The target was the chaperone NapD from Thalassobaculum.

Target sequence: MSAECHIASLLIQCRPTALEALAATIGAEPGVEVPITDPTGTLIAMLESPDQGTIADLAHRFTGLAGVLSCNLVFHGIDGEAGQPDPTALAGNGKAEGVDDERA

Starting nanobody, numbered sequentially along its chain: DVQLVESGGGLVQAGGSLGLSCAASGTISGINNMGWYRQAPGKQREMVATSPSPDNPVYADSAKGRFTISRDNAKNTVYLQMNSLKPEDTAVYYCNYIAMPRRYEFGLYWGQGTQVTVSS

Computed backbone of the complex, before any changes:
């Protein structure tokens, strides 16, 4: 009953003027989310698919979109079980830091 | 609290060269991309070069053939060698690190910038 779930994160660099349109286009793809964008032209896309060929096809297609300067795979994993990582881990600190909150 | 610190900027004559470097003041886990951006007065900040791991460097058209990015992963340091400089390369140059230590965790780090001025 369990199916493989291929999970990938893409780092996409783009022209800043294309950022809004690219985020909309990429985020509209089935199995794709764009949880992070940066105004200087950076997007993080999260891809999930039962088929690794679909992940590769999407990365290739995204590379060819107008305004994209690069598209790099920065995480790839296979989740053969239910119980995906909690997506709220990033909710409070979507800006600047990958470390603990500075108190301040 | 981690800060990126650029160095190597300055004034140079057209046709000259400058080397920029950037290092982090503390620990950043999971650095995937190191890069250089620039912003000239009245313009948007634009990518100059990036060095995503494990992929090849990416260059803006304006930088190809003249600029070379390199990185030292052991020191979390990124470099930009700029040759054949032109007055239009005058800008504040910023380094940028992107870290993804875990699937749902990401950090975007910017330096304060270093001025590069190319006189004719």
């Amino acid at each position: 009953m369990s199916a493989e779930c291929h999970i990938a994160s893409l780092l996409i660099q783009c022209r800043p003027t294309a950022l809004e349109a690219l985020a909309a286009t990429i985020g509209a793809e089935p199995g794709v989310e764009v949880p992070i964008t940066d105004p200087t032209g950076t997007l993080i896309a999260m891809l999930e698919s039962p088929d690794q060929g679909t992940i590769a096809d999407l990365a290739h297609r995204f590379t060819g979109l107008a305004g994209v300067l690069s598209c790099n795979l920065v995480f790839h994993g296979i989740d053969g079980e239910a119980g995906q990582p909690d997506p709220t881990a990033l909710a409070g600190n979507g800006k600047a830091e990958g470390v603990d909150d500075e108190r301040a | 609290d981690v800060q990126l610190v650029e160095s190597g900027g300055g004034l140079v004559q057209a046709g000259g060269s400058l080397g920029l470097s950037c290092a982090a003041s503390g620990t950043i886990s999971g650095i995937n991309n190191m890069g250089w951006y620039r912003q000239a007065p009245g313009k948007q900040r634009e990518m100059v070069a990036t060095s995503p791991s494990p992929d090849n460097p990416v260059y803006a058209d304006s930088a190809k053939g003249r600029f070379t990015i390199s990185r030292d992963n052991a020191k979390n340091t990124v470099y930009l060698q700029m040759n054949s400089l032109k007055p239009e390369d005058t800008a504040v140059y910023y380094c940028n690190y992107i870290a993804m230590p875990r699937r749902y965790e990401f950090g975007l780090y910017w330096g304060q910038g270093t001025q590069v001025t190319v006189s004719s």

All structures and binding effects described here were computed by a prediction model, and none was measured.

## Mutant 1: T27N+R103D

T27N+R103D was predicted to be damaging, and the starting design remained the incumbent. In CDR1, T27 had made no consistent target contact, whereas R103 in CDR3 had rested against target I7 and F75 and formed a salt bridge with target E48. The mutant could not be placed reliably. Reversing the charge near E48 was the likelier cause, although the two mutations were not tested separately.

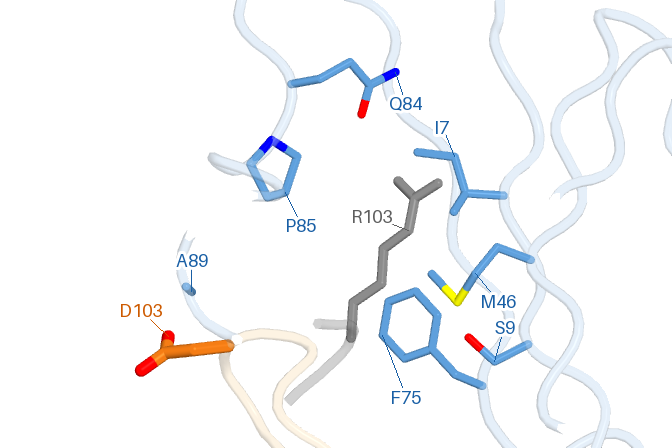
R103D, superposed on the earlier pose, near target I7, M46 and F75, with the old side chain gray, the new one orange and target residues blue. Throughout, dashed lines are the polar contacts of just the one model drawn; some don't hold up in repeat predictions, and the text doesn't count them.

## Mutant 2: N32Q+N33Q

N32Q+N33Q was predicted to be tolerated, but did not displace the incumbent. Both CDR1 amides grew by a methylene group, and the binding pose shifted. Q32 kept the contact of N32 with target V74, while Q33 retained target L11 and also reached target Q13. The extra reach brought no evident benefit.

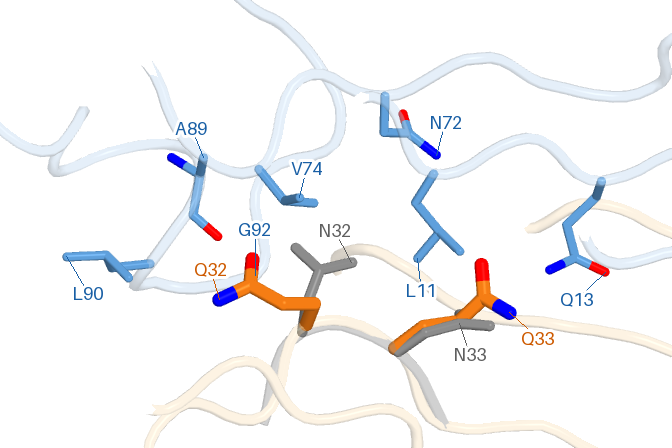
N32Q+N33Q near target L11, Q13 and V74, with the old binder superposed on the new pose.

## Mutant 3: L108T+Y109F

With L108T+Y109F, predicted affinity was lower, and the pair was discarded. Binder L108, in CDR3, had leaned against target D38, and Y109 had only grazed target V99. The mutant had no dependable binding pose. Threonine's shorter reach or the loss of the tyrosine hydroxyl could have been responsible.

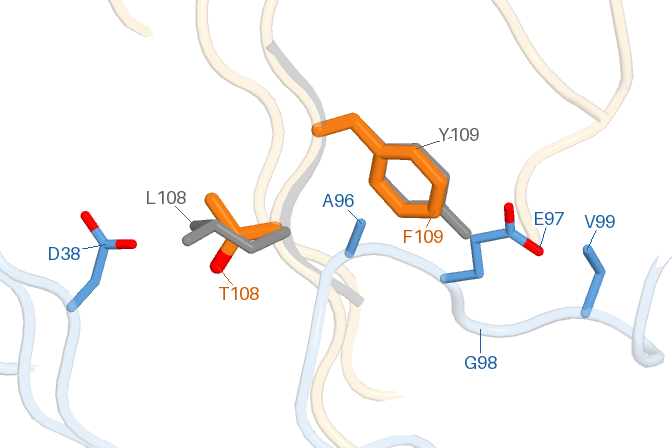
L108T+Y109F, superposed on the earlier pose, near target D38 and V99.

## Mutant 4: G107N+L108E

The G107N+L108E mutant was predicted to bind worse and was rejected. Binder G107 had brushed target A96 and E97, and L108 had met target D38, but the mutant's placement was uncertain. A glutamate beside D38 would be expected to cause charge repulsion. Replacing glycine might also have restricted the CDR3 backbone.

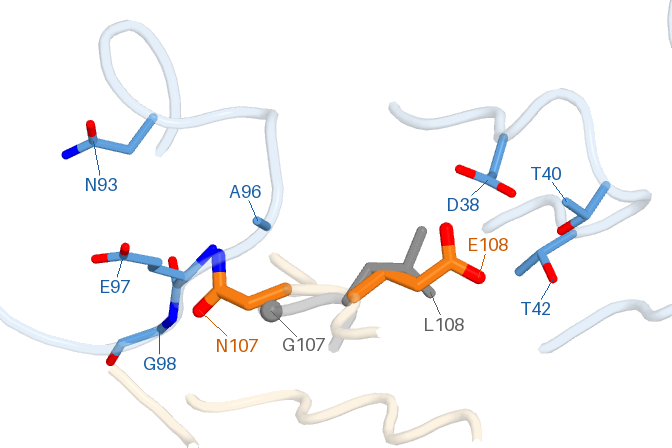
G107N+L108E, superposed on the earlier pose, near target D38, A96 and E97.

## Mutant 5: Y104W+G107S

Y104W+G107S was about level with the incumbent by the score and was not adopted. In CDR3, tryptophan lay against target M46 as tyrosine had, so the larger ring gained no new partner. S107 lacked glycine's faint contacts with target A96 and E97. The pose shifted, and binder P52 lost its contact with target N72.

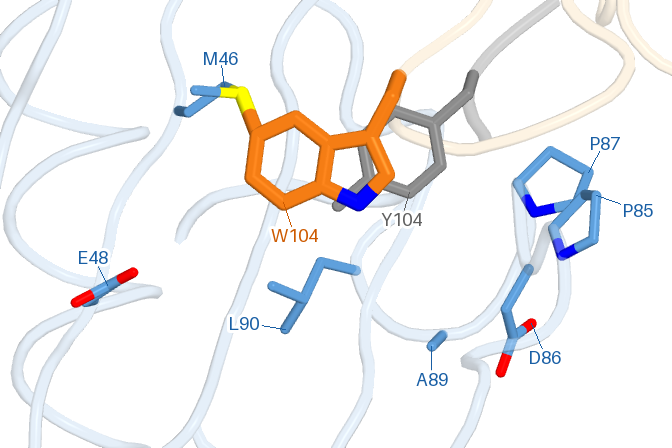
Y104W near target M46 and E48.

## Mutant 6: L108Q

L108Q left predicted affinity essentially unchanged, so leucine stayed. In an adjusted pose, the binder's glutamine formed a hydrogen bond to target D38 in place of leucine's packing contact. A neutral amide can donate to a carboxylate without charge repulsion, and the two kinds of interaction appeared roughly interchangeable here.

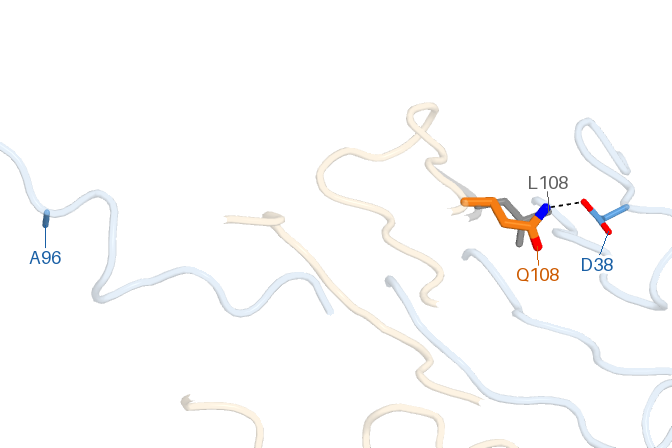
L108Q near target D38 and A96.

## Mutant 7: N32D+E105D

N32D+E105D was inferior by the score and was dropped. Binder N32 had touched target V74, while E105 in CDR3 had no regular partner. The mutant yielded no trustworthy pose. A charge beside the nonpolar valine would be costly to desolvate, which made N32D the more plausible cause, though an effect of shortening E105 could not be excluded.

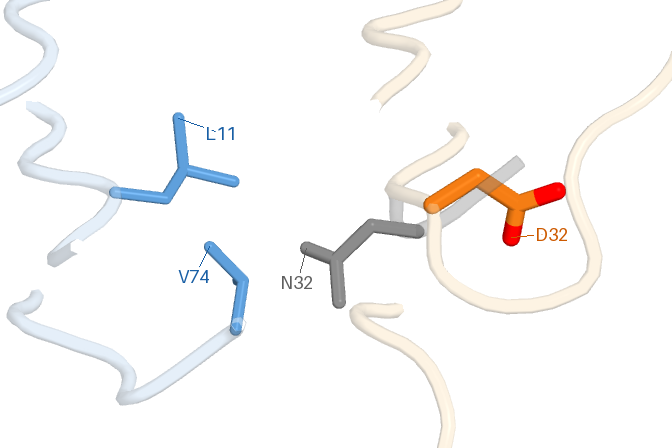
N32D, superposed on the earlier pose, near target L11 and V74.

## Mutant 8: Y104H

Y104H was predicted to be neutral, and the incumbent stood. The pose moved, but the binder's histidine still lay against target M46. Together with the tryptophan mutant, this suggested that the contact was insensitive to ring size.

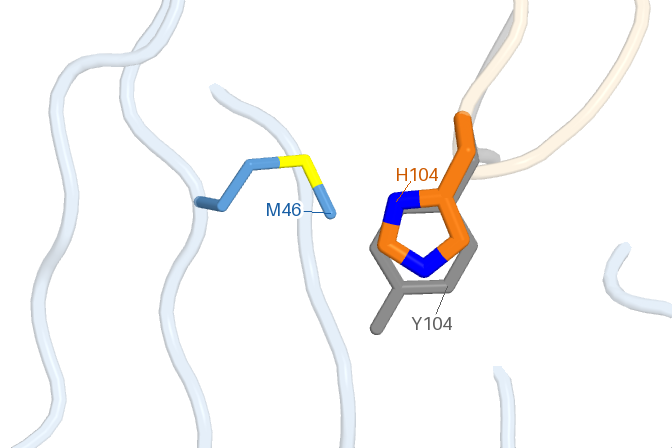
Y104H beside target M46, with the old binder superposed on the new pose.

## Mutant 9: V58L+Y104R

V58L+Y104R was predicted to be advantageous and became the incumbent. In CDR2, V58 had contacted target S70, whereas the longer leucine reached target Q13 and L69. R104 preserved the contact with target M46 and added a salt bridge to target E48, a combination suited to arginine's aliphatic stem and charged tip. The pose shifted, and binder Y37 lost its hydrogen bond to target Q13. Either mutation, or both, could have produced the gain.

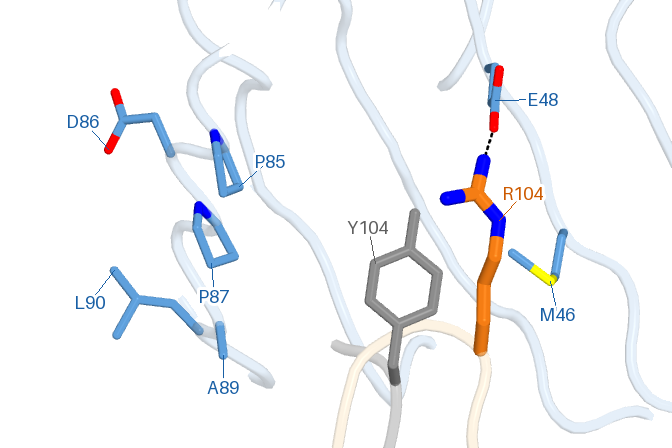
Y104R near target M46 and E48.

## Mutant 10: A99D

Predicted affinity was lower with A99D, which was not kept. Neither alanine nor aspartate at this CDR3 position engaged the target consistently. However, the pose changed, binder N32 lost target V74, and the salt bridge between binder R104 and target E48 disappeared. The effect therefore seemed indirect, perhaps arising from an altered loop conformation.

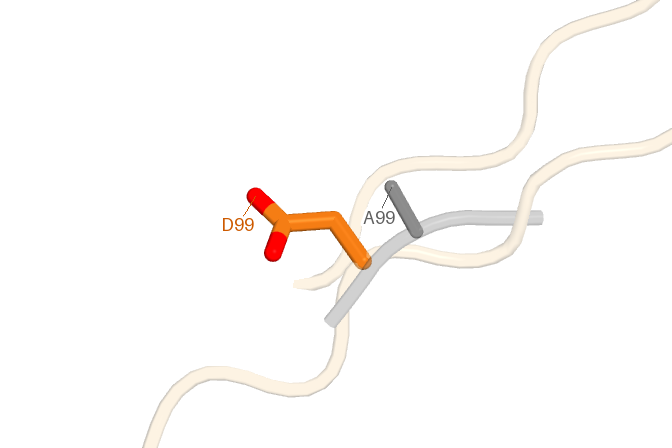
A99D, with no target residue close enough to be drawn.

## Mutant 11: N32I+L108I

N32I+L108I was superior by the score, and both mutations were carried forward. I32 kept the contact with target V74, presumably offering a better nonpolar match than asparagine. I108 only skimmed target I36 and D38, where leucine had sat against D38. As the pose rearranged, binder P52 gained target L11 while binder I98 lost it, and binder M100 exchanged target I44 and V74 for F75. The contacts pointed more toward N32I as the source of the gain, but did not establish it.

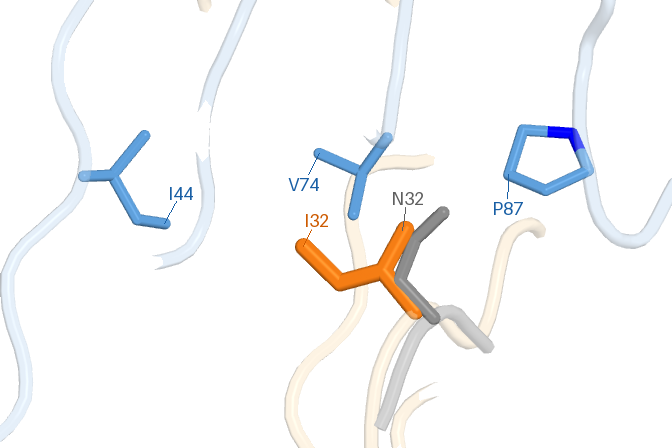
N32I near target I44 and V74, with the old binder superposed on the new pose.

## Mutant 12: G30M+R104Y

G30M+R104Y was predicted to bind worse and was set aside. In CDR1, methionine reached target P87 and A89, where glycine had no lasting contact. The restored tyrosine touched target I7 and M46 but could not replace the salt bridge of R104, which in this incumbent was with target E33. With the accompanying shift, binder M100 lost target S9 and binder F106 lost target P35. These losses apparently outweighed the added nonpolar contacts.

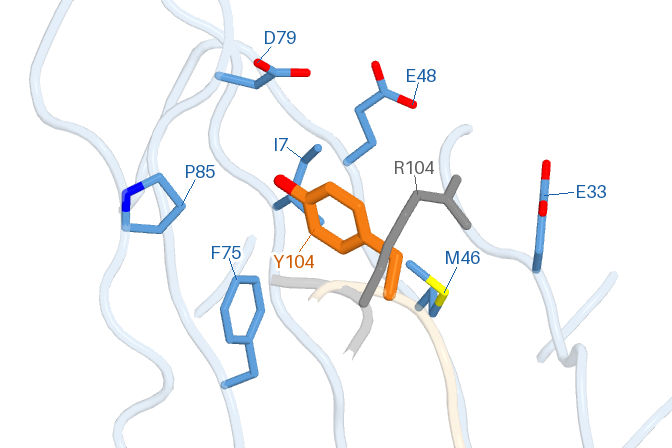
R104Y near target I7, E33, M46 and E48.

## Mutant 13: I32F

I32F was predicted to be severely damaging, so isoleucine was retained. Binder I32 had fitted against target V74, but with phenylalanine no credible pose emerged. Because this was the only mutation, hydrophobicity alone was evidently insufficient at this position. The site had accommodated asparagine, glutamine and isoleucine, and the rigid ring was probably too bulky.

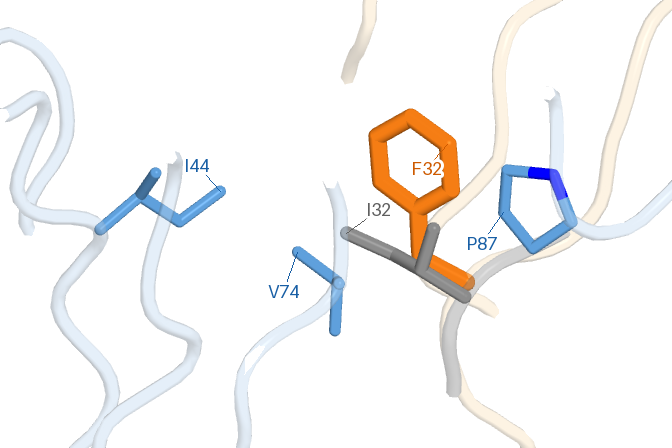
I32F, superposed on the earlier pose, near target I44 and V74.

## Mutant 14: F106D+G107A

With F106D+G107A, predicted affinity was far lower, and the incumbent was unchanged. Binder F106 had covered a nonpolar patch formed by target P35, I36, I44 and M46, whereas aspartate held no stable contact. A107 came only marginally into contact with target I36. In the shifted pose, binder I108 settled against target I36 and D38, but binder R104 lost target M46. Replacing the ring with a small charged group probably accounted for most of the decline, although G107A may have contributed.

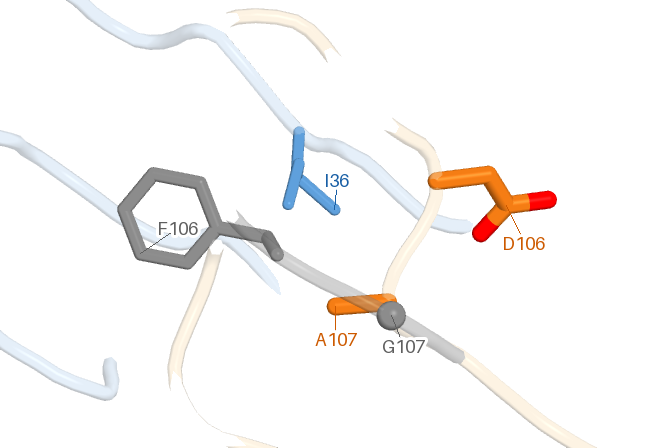
F106D+G107A near target I36, with the old binder superposed on the new pose.

## Mutant 15: P52V

P52V was predicted to bind better and became the incumbent. Valine at this CDR2 position contacted target L11 and N72, just as proline had. The pose shifted, and binder T50 gained a hydrogen bond to target Q13. Removing proline's backbone constraint may have let the loop seat more favorably while keeping a compact nonpolar side chain.

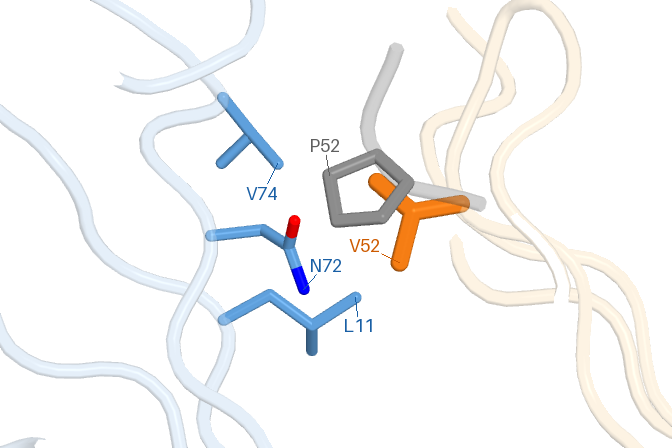
P52V near target L11, N72 and V74.

## Mutant 16: G30N+I108L

G30N+I108L was predicted to be advantageous and was adopted. Like glycine, binder N30 had no persistent target contact. The restored L108 made full contact with target I36 and D38, which isoleucine had only skimmed. The pose moved, and binder F106 gained target S9, while the hydrogen bond from binder T50 to target Q13 and the salt bridge from binder R104 to target E33 were lost. Leucine's closer fit offered the simplest explanation, but an indirect effect of N30 remained possible.

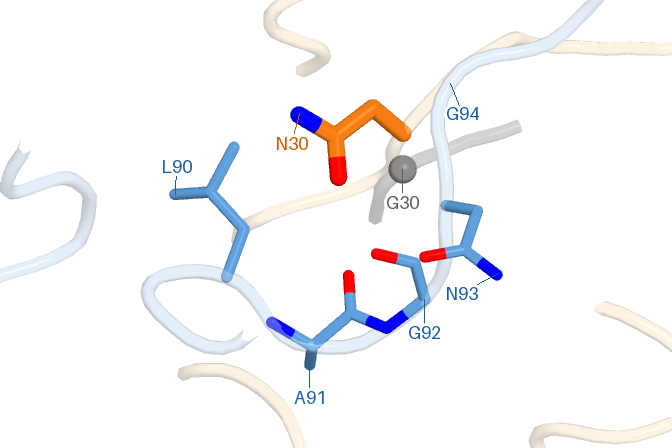
G30N near target residues L90 through G94.

## Final design

The last incumbent was the best design overall. It carried G30N+N32I+P52V+V58L+Y104R relative to the start, was predicted to bind far better, and had a confidently modelled interface.

Final sequence: DVQLVESGGGLVQAGGSLGLSCAASGTISNIINMGWYRQAPGKQREMVATSVSPDNPLYADSAKGRFTISRDNAKNTVYLQMNSLKPEDTAVYYCNYIAMPRRREFGLYWGQGTQVTVSS

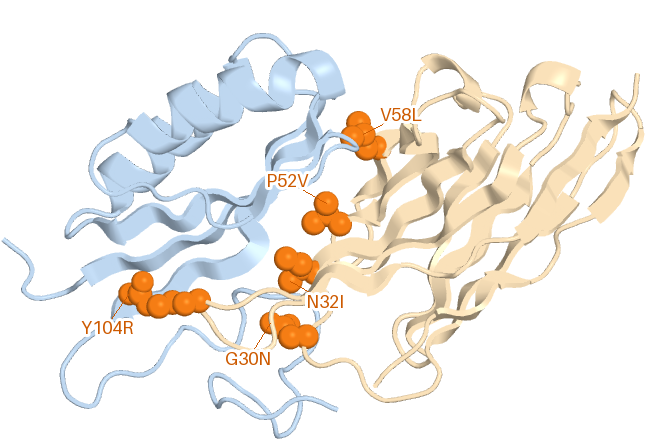
The final complex, with the target pale blue, the binder pale orange and side chains that differ from the start shown as orange spheres.

## What the predictions favored

The predictions favored nonpolar coverage of the target's strands, largely by CDR3. Aromatic F106 spanned target S9, P35, I36, I44 and M46, while binder M100 met target S9 and F75, and L108 met target I36 and D38. Glutamine was an acceptable alternative at binder position 108. Arginine was preferred at binder position 104, where it lay against target M46 and, in the final model, paired with target E48. The neighboring R103 rested on target F75.

In the other loops, the favored designs placed moderately sized aliphatic side chains on the target: I32 against target V74, V52 against target N72, and L58 against target Q13 and L69. Of these, only V52 was introduced on its own. Binder N33 contacted target L11, binder N56 hydrogen-bonded to target N72, and framework residues Y37, R45 and W110 met the target loop at T40.

The predictions argued against an aromatic ring at binder position 32 and against new acidic residues. Every mutant that introduced a negative charge, at binder position 32, 99, 103, 106 or 108, was predicted to bind worse, although only A99D was tested alone. The safest pattern was to keep F106, fit aliphatic side chains to the available space, and retain positive charge near target E48.